Engineer: The target is Dnd system-associated protein 4, from Cyanobacteriota: MAVHRIRIAKEHGNLVQALTTGKESKGAFETYADVIIFAAAYGEKHERYVPISSGISKDPAPISLEIFLSRGYEWVIKLIAIAHSQDPTILSPYDAEAQRQRLLLIEGLANGGLELLEDELRGAVDYSDRLLLILNQERFPISQPPPDFDLTRFL

The starting nanobody is: EVQLVESGGGLVQPGRSLTLSCAASGFRLNFGSRGWYRQAPGKQRELVAAIAEGETTYADSVKGRFTISRDNAKNSIYLQMNSLRPEDTALYYCAKDNLFSLERMKKLKPQYWGQGTQVTVSS

Here is the predicted structure of the unmutated complex.
């Protein structure tokens, strides 16, 4: 049973690499974990959850929870989880089942978001430029923040 | 709002088969647990079958005869009921919980319930 790692479907490994800054890529994100959290938020926004049904990517390999925590993503993960579950027990820091639920949710949302990004980036010459357009559209207040991003509900 | 709509109930003879369907709508994510419950007149509601993350559980009285399945693309679950008996006569409900927890389903704590579809098994 997966307990503390987030896995990426094999078909999305190249996209995650392309979105990450590296020797041969000018991706907008510093690390794979940053891409994965962005994709999870994108999947959450667009209501796309895709569980892994075939192979798992070897690059990025499954990424441990500790990496996400060290980059400051604990509360992003928990906000997404409570917005969906509507059950505050999912926030428990010491409950292994609550942690498993949070990670399963983020994993499926990340793969769902990557699936959407594959479609939106198909044919793009520069992924970073296309992502900037997507981010600008998300920043302008065409809609109110969804309830899953209302921090007052979590304080 | 989450809506769960059961279908496929009816009158059947003992020994025959029936398939129940439950379509779900109004939920944001196809994440969590789904299940079938039943309630015969004068009896308590009981879990028949539940599915979470590919794991399933069944009431002892239906093991080997009933099969739950899930189609995430259609946001639907199914209950294939084979070798039906008069004792299976009940109002059948589908249910949903936002967490992958067979334990919550076993404790009759799912967050959402359908209206039910009647299954009557009589000669």
């Amino acid at each position: 049973m997966a307990v503390h790692r987030i896995r990426i479907a094999k078909e999305h490994g190249n996209l995650v690499q392309a979105l990450t800054t590296g020797k041969e890529s000018k991706g907008a994100f510093e690390t794979y974990a940053d891409v994965i959290i962005f994709a999870a938020a994108y999947g959450e926004k667009h209501e796309r959850y895709v569980p892994i049904s075939s192979g798992i990517s070897k690059d990025p390999a499954p990424i441990s929870l500790e990496i996400f925590l060290s980059r400051g993503y604990e509360w992003v993960i928990k906000l997404i989880a409570i917005a969906h579950s509507q059950d505050p027990t999912i926030l428990s820091p010491y409950d292994a089942e609550a942690q498993r639920q949070r990670l399963l949710l983020i994993e499926g949302l990340a793969n769902g978001g990557l699936e959407l990004l594959e479609d939106e980036l198909r044919g793009a010459v520069d992924y970073s430029d296309r992502l900037l357009l997507i981010l600008n559209q998300e920043r302008f207040p065409i809609s109110q923040p969804p309830p899953d991003f209302d921090l007052t509900r979590f304080l | 709002e989450v809506q769960l709509v059961e279908s496929g109930g009816g009158l059947v003879q003992p020994g025959r088969s029936l398939t129940l369907s439950c379509a779900a709508s109004g939920f944001r994510l196809n994440f969590g647990s789904r299940g079938w419950y039943r309630q015969a007149p004068g009896k308590q509601r009981e879990l028949v079958a539940a599915i979470a993350e590919g794991e399933t559980t069944y009431a002892d009285s239906v093991k080997g005869r009933f099969t739950i399945s899930r189609d995430n693309a259609k946001n639907s679950i199914y209950l294939q009921m084979n070798s039906l008996r008069p004792e299976d006569t009940a109002l059948y409900y589908c249910a949903k919980d936002n967490l992958f927890s067979l334990e919550r389903m076993k404790k009759l704590k799912p967050q959402y319930w359908g209206q039910g579809t009647q299954v009557t098994v009589s000669s």

Analyst: All structures and binding outcomes here are computed, not measured.

Engineer: With each chain numbered sequentially, in which direction does the CDR3 replacement L99W push binding?

Analyst: Upward, by prediction. Leucine rests against target S85, I90 and Q101. Tryptophan keeps the latter two, hydrogen-bonds to S85 and reaches T89, E97 and A98, although binder E53 leaves target L104. The broad indole probably covers this helical patch more fully. This becomes the working design.

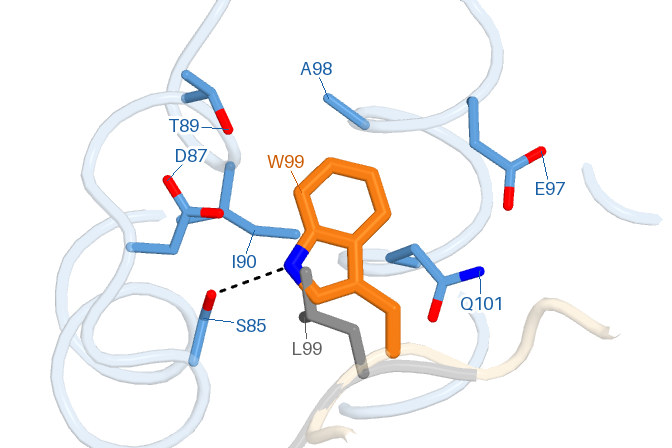
L99W beside target S85, T89, I90 and Q101, with the old side chain gray, the new one orange and target residues blue. Here and below, any dashes link polar atoms that lie close in one sampled model; some don't hold up in repeat predictions, and the text doesn't count them.

Engineer: What does F31D, in CDR1, do to the strength of the complex?

Analyst: It is predicted to weaken it. Phenylalanine touches target Y49, L104 and L105; aspartate keeps Y49 and hydrogen-bonds to H84 but abandons both leucines. Binder W99 also loses its bond to target S85. A charge is probably costly in such nonpolar surroundings. F31 stays.

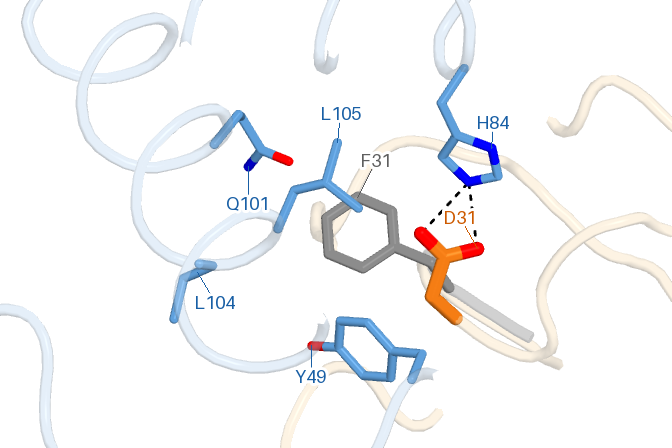
F31D among target Y49, H84, L104 and L105.

Engineer: In what direction, if any, would R28L/W99L move binding?

Analyst: None; predicted binding stays put. In CDR1, L28 gives up arginine's salt bridge to target E44, keeps H84 and adds L105. L99 lacks tryptophan's hydrogen bond and reach. The pose shifts, bringing binder F27 against target E47, R48 and H84 while binder L29 loses contacts. The new arrangement may offset the losses. Neither replacement is kept.

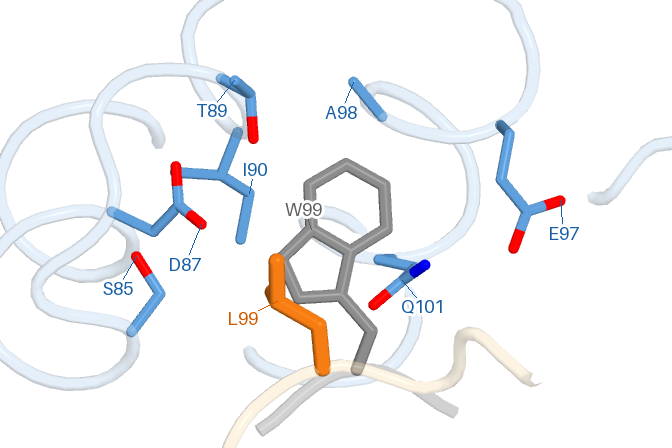
W99L beside target S85, D87, I90 and Q101.

Engineer: Could W99N/Q111T, both in CDR3, cost the binder some grip?

Analyst: Yes, the predicted grip loosens greatly. W99 covered the patch around target I90, and binder Q111 hydrogen-bonded to the backbone of target S85. The variant cannot be placed reliably, so its contacts are unknown, and this round cannot divide the blame. Both are dropped.

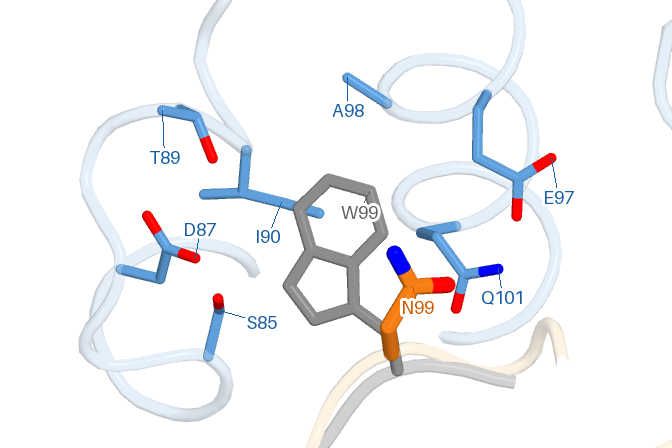
W99N laid onto the earlier design's pose, near target S85, I90 and Q101.

Engineer: Would L29I/W99S bind more weakly than the working design, or more strongly?

Analyst: Far more weakly, the prediction says. L29, in CDR1, lay against target E47, H84 and L109, but no dependable pose emerges for the variant. Shrinking W99 to a small polar serine is a plausible cause, though isoleucine could contribute. Neither is kept.

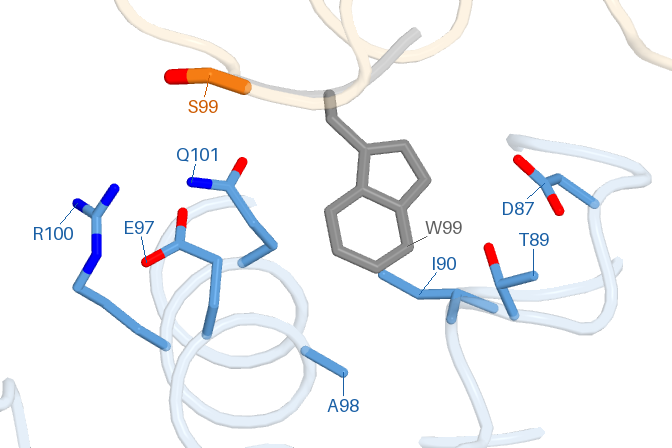
W99S with target T89, I90, E97, A98 and Q101.

Engineer: Tell me whether E53L/G54D, in CDR2, affects binding.

Analyst: It seems to: predicted binding improves. E53 only grazed target P51, I52 and L104, whereas leucine settles against L104. Binder position 54 has no lasting contact before or after. Pairing two nonpolar side chains is a likely explanation, but the replacements are not separated. Both join L99W in the working design.

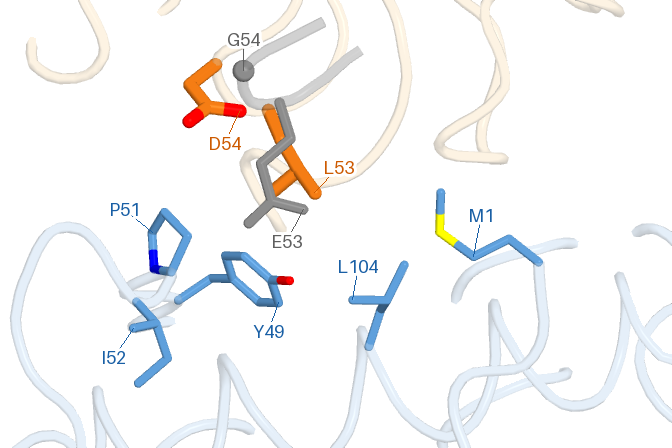
E53L/G54D near target P51, I52 and L104.

Engineer: In which direction does W99Y push binding?

Analyst: Downward, as modelled. Tyrosine hydrogen-bonds to target T89 and the I90 backbone and touches S85, D87, I90 and Q101, but loses E97, A98 and the bond to S85. The new polar bonds apparently cannot replace the larger ring's coverage. W99 stays.

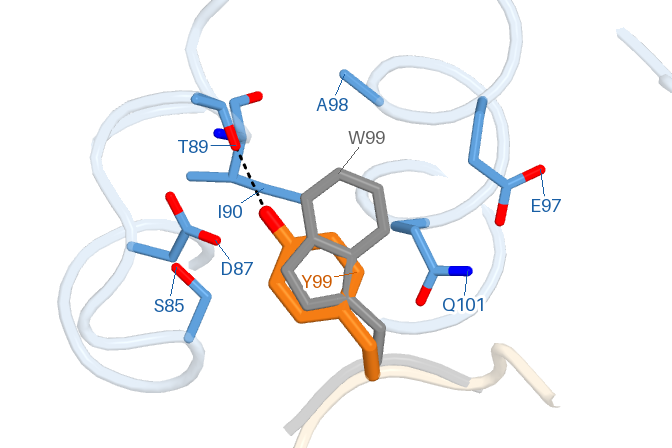
W99Y beside target S85, T89, I90, E97 and A98.

Engineer: What does L29V/F100N do to the strength of the complex?

Analyst: Nothing notable is predicted. Valine keeps target E47 and H84, trading L109 for Y49. In CDR3, N100 loses the ring's contacts with target Y49 and L104, and binder L53 also leaves that leucine. Position 100 still bonds to target R100 and Q101 through its own backbone, which may explain the tolerance. The working design is unchanged.

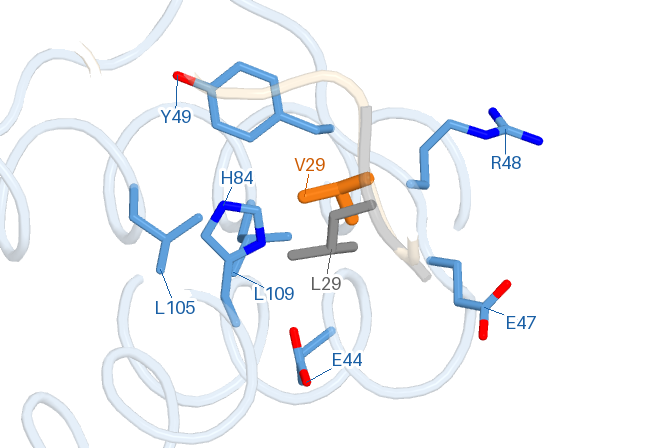
L29V among target E47, Y49, H84 and L109.

Engineer: In what direction, if any, would F100H move binding?

Analyst: It is expected to stay put. Histidine likewise loses target Y49 and L104 while preserving the backbone bonds. Binder L29 gains target Y49, binder R28 releases target E44, and binder L53 leaves target L104. The contacts don't show why these losses cost so little. F100 stays.

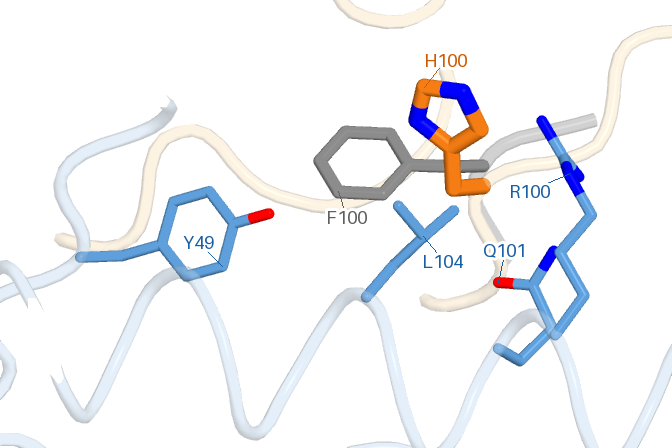
F100H beside target Y49, R100, Q101 and L104.

Engineer: Could R28K cost the binder some grip?

Analyst: No, the computed grip stays about as before. Arginine forms salt bridges with target E44 and E47 and hydrogen-bonds to the E44 backbone; lysine merely leans on E47. Keeping a positive charge near the glutamates may help, but the contacts don't explain the tie. R28 stays.

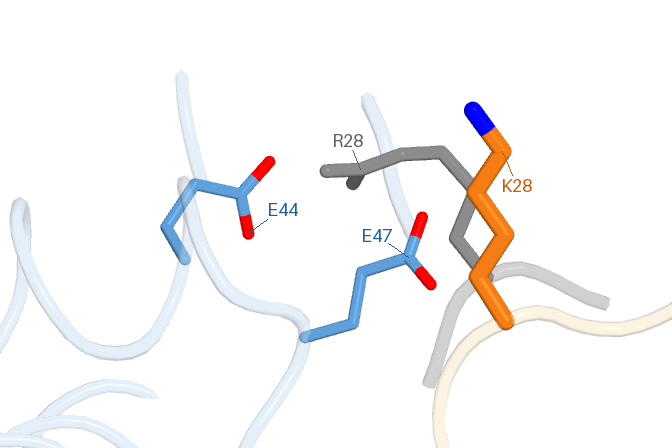
R28K beside target E44 and E47.

Engineer: Would W99N alone bind more weakly than the working design, or more strongly?

Analyst: Far more weakly, by prediction. With the indole gone from the patch spanning target S85, I90 and Q101, no trustworthy pose remains. Asparagine is probably too small and polar to substitute. It could account for the W99N/Q111T result, leaving the effect of Q111T unknown. W99 stays.

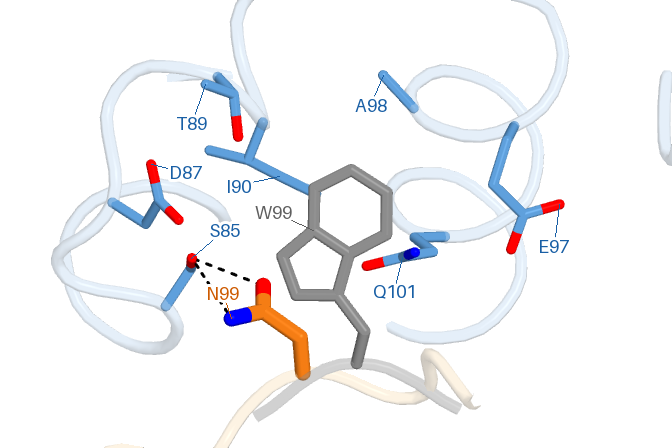
W99N with target S85, I90, A98 and Q101.

Engineer: Tell me whether F31I affects binding.

Analyst: It seems to: modelled binding improves. Phenylalanine here touches target Y49 and L105; isoleucine touches Y49 and H84, and binder F100 gains contact with target Q101. Aspartate also reached H84, so the advantage probably lies in a compact shape that remains nonpolar. F31I enters the working design.

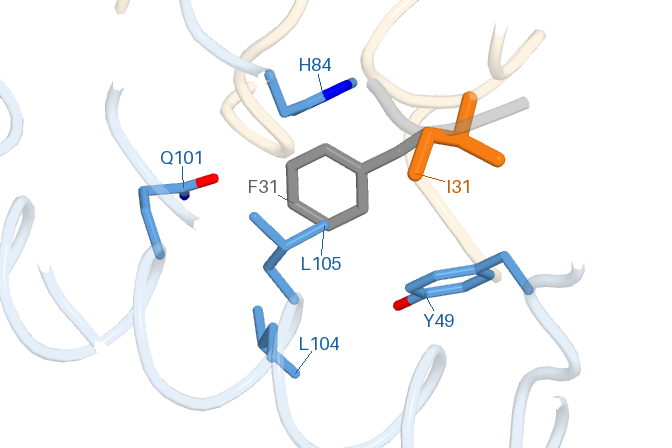
F31I among target Y49, H84, Q101 and L105.

Engineer: In which direction does F100M push binding?

Analyst: Nowhere much, according to the prediction. Methionine keeps target Y49 and L104 and trades packing against Q101 for L105. Its backbone still bonds to target Q101, though no longer to R100. A flexible nonpolar chain seems an adequate stand-in for the ring, but is not carried forward.

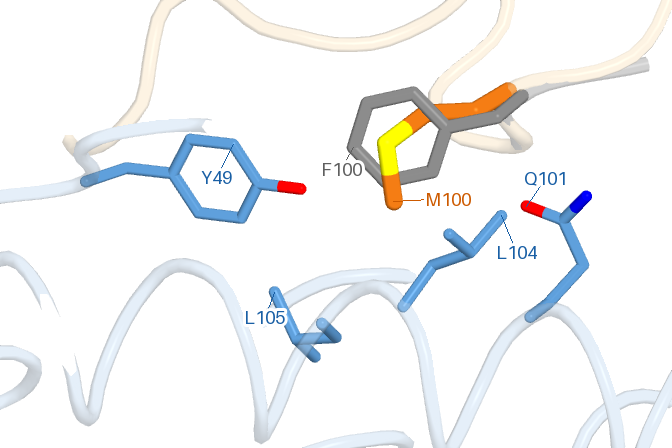
F100M beside target Y49, Q101, L104 and L105.

Engineer: What does L53Y/R104K do to the strength of the complex?

Analyst: Nothing notable, as computed. Tyrosine keeps target L104, adds Y49 and P51, and hydrogen-bonds to E107; binder I31, D54 and N72 also gain contacts. In CDR3, lysine loses arginine's salt bridge to target D87, and binder N98 and Q111 lose bonds to the target backbone. Gains and losses may cancel. Neither replacement is kept.

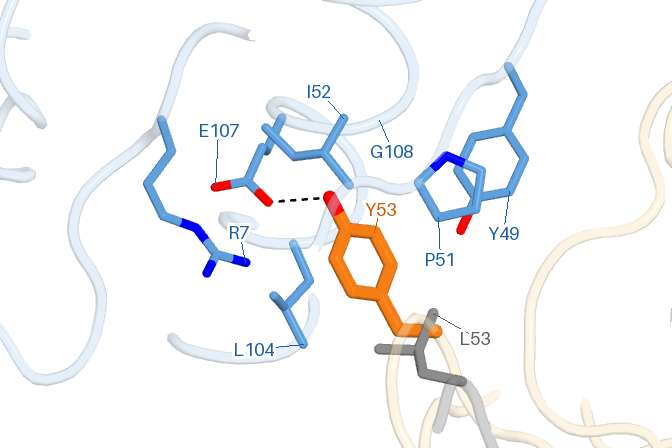
L53Y near target Y49, P51, L104 and E107.

Engineer: In what direction, if any, would G26W/F100Y move binding?

Analyst: Sharply downward, in the prediction. Y100 retains most of phenylalanine's contacts and hydrogen-bonds to target Y49. Position 26, in CDR1, makes no stable contact either way, but nearby R28 loses its bond to the target E44 backbone and its E47 salt bridge, and binder L29 leaves E47. Replacing glycine with a bulky residue may distort CDR1, though tyrosine could share the blame. Both are dropped.

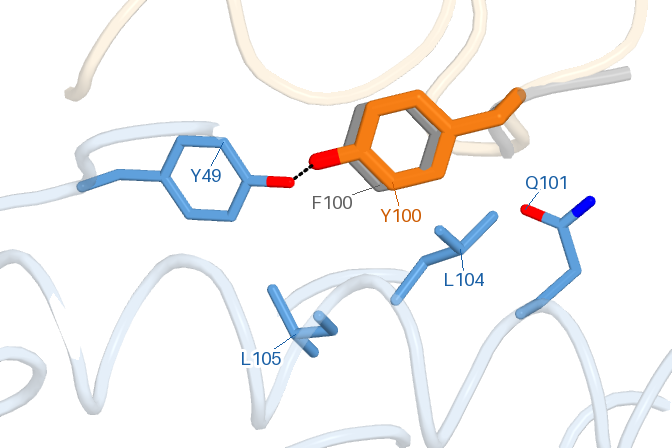
F100Y beside target Y49, Q101 and L104.

Engineer: Could R28K cost some grip now that the binder carries I31?

Analyst: Yes, the predicted grip loosens. Lysine again only touches target E47, forfeiting both salt bridges and the bond to the E44 backbone. Arginine's broad charged group probably spans these partners better, but the contacts don't explain why the same losses were tolerated earlier. R28 stays.

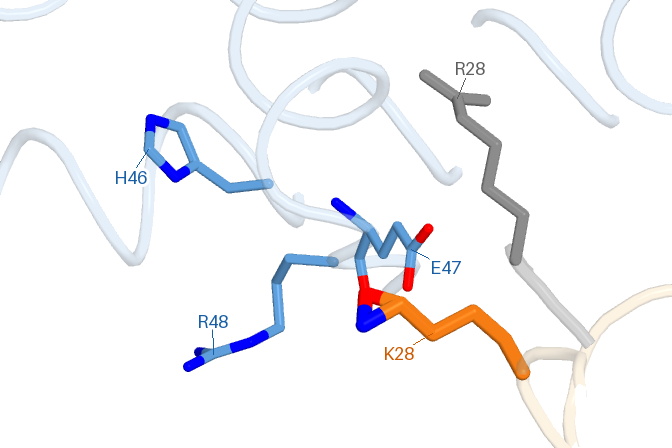
R28K with the old binder laid onto the new pose, near target H46, E47 and R48.

Engineer: Would F100H on this working design bind more weakly, or more strongly?

Analyst: More weakly, the prediction suggests. Histidine keeps the backbone bonds, touches target L104 and hydrogen-bonds to Y49, but no longer nestles against Y49 or Q101. Binder R28 also loses its bond to the target E44 backbone. Given the earlier tie, nonpolar packing here may matter more alongside I31. F100 stays.

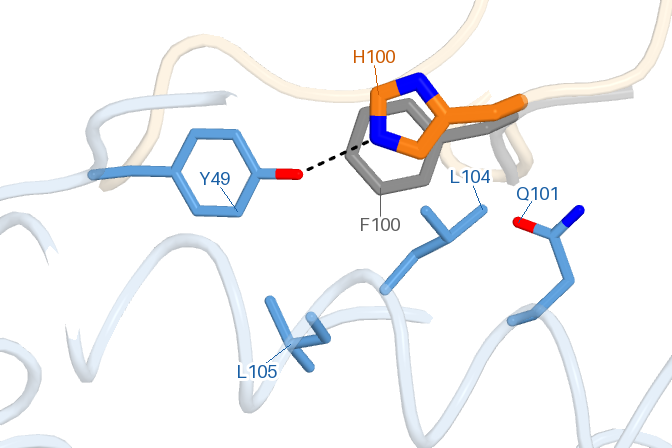
F100H beside target Y49, Q101, L104 and L105.

Engineer: Tell me whether G26W/F100N affects binding.

Analyst: It seems to: predicted binding weakens greatly. F100 lay against target Y49, Q101 and L104, while G26 had no regular partner; the variant has no reliable pose. Both rounds containing G26W fare badly, which casts suspicion on it, but N100 was tolerated only in a different background. Neither is kept.

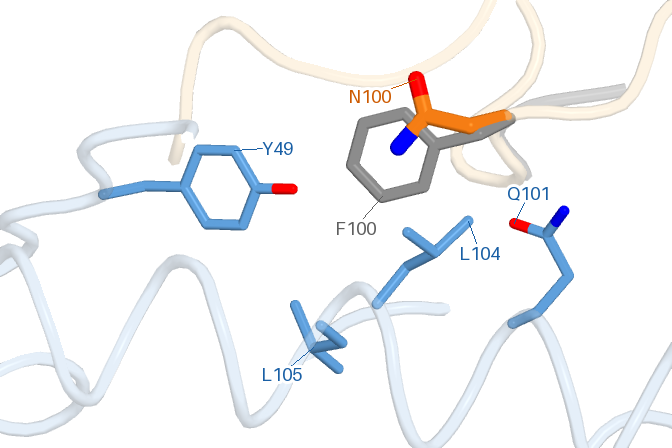
F100N with target Y49, Q101, L104 and L105.

Engineer: Which design ranks best overall?

Analyst: The F31I/E53L/G54D/L99W variant, predicted to bind far better than the start, with moderate confidence in its interface: EVQLVESGGGLVQPGRSLTLSCAASGFRLNIGSRGWYRQAPGKQRELVAAIALDETTYADSVKGRFTISRDNAKNSIYLQMNSLRPEDTALYYCAKDNWFSLERMKKLKPQYWGQGTQVTVSS

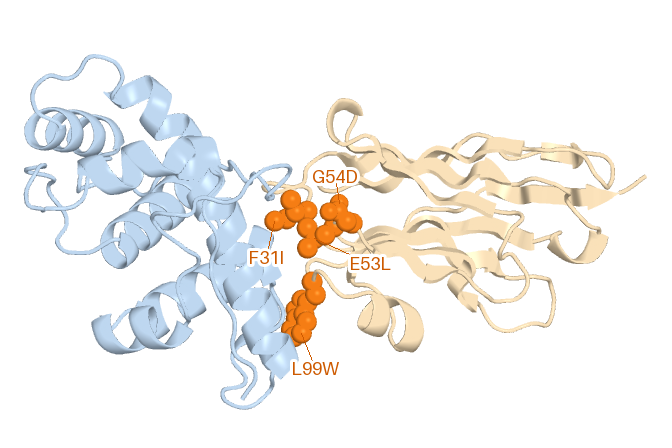
The whole final complex, with the target pale blue, the binder pale orange and the side chains of F31I/E53L/G54D/L99W as orange spheres.

Engineer: What does this target want from a binder?

Analyst: The predictions favor tryptophan at binder position 99, spread across the patch around target I90, A98 and Q101, and a compact nonpolar isoleucine at 31, against target Y49 and H84. They also favor binder L53 paired with D54, the leucine meeting target L104. At binder position 100, phenylalanine or methionine suits target Y49 and L104 while the backbone supplies hydrogen bonding.

Around that core, they favor arginine at binder position 28, facing target E44 and E47. Binder L29 lies against target H84 and L109, binder N98 and Q111 bond to the target backbone at H84 and S85, and binder R104 pairs with target D87, though none of these is tested alone.

They argue most strongly against small polar residues at binder position 99, and also against tyrosine there, aspartate at 31 and, less certainly, tryptophan at 26. Lysine at 28 and histidine at 100 are also best avoided: both look neutral alongside F31, yet lower predicted binding alongside I31.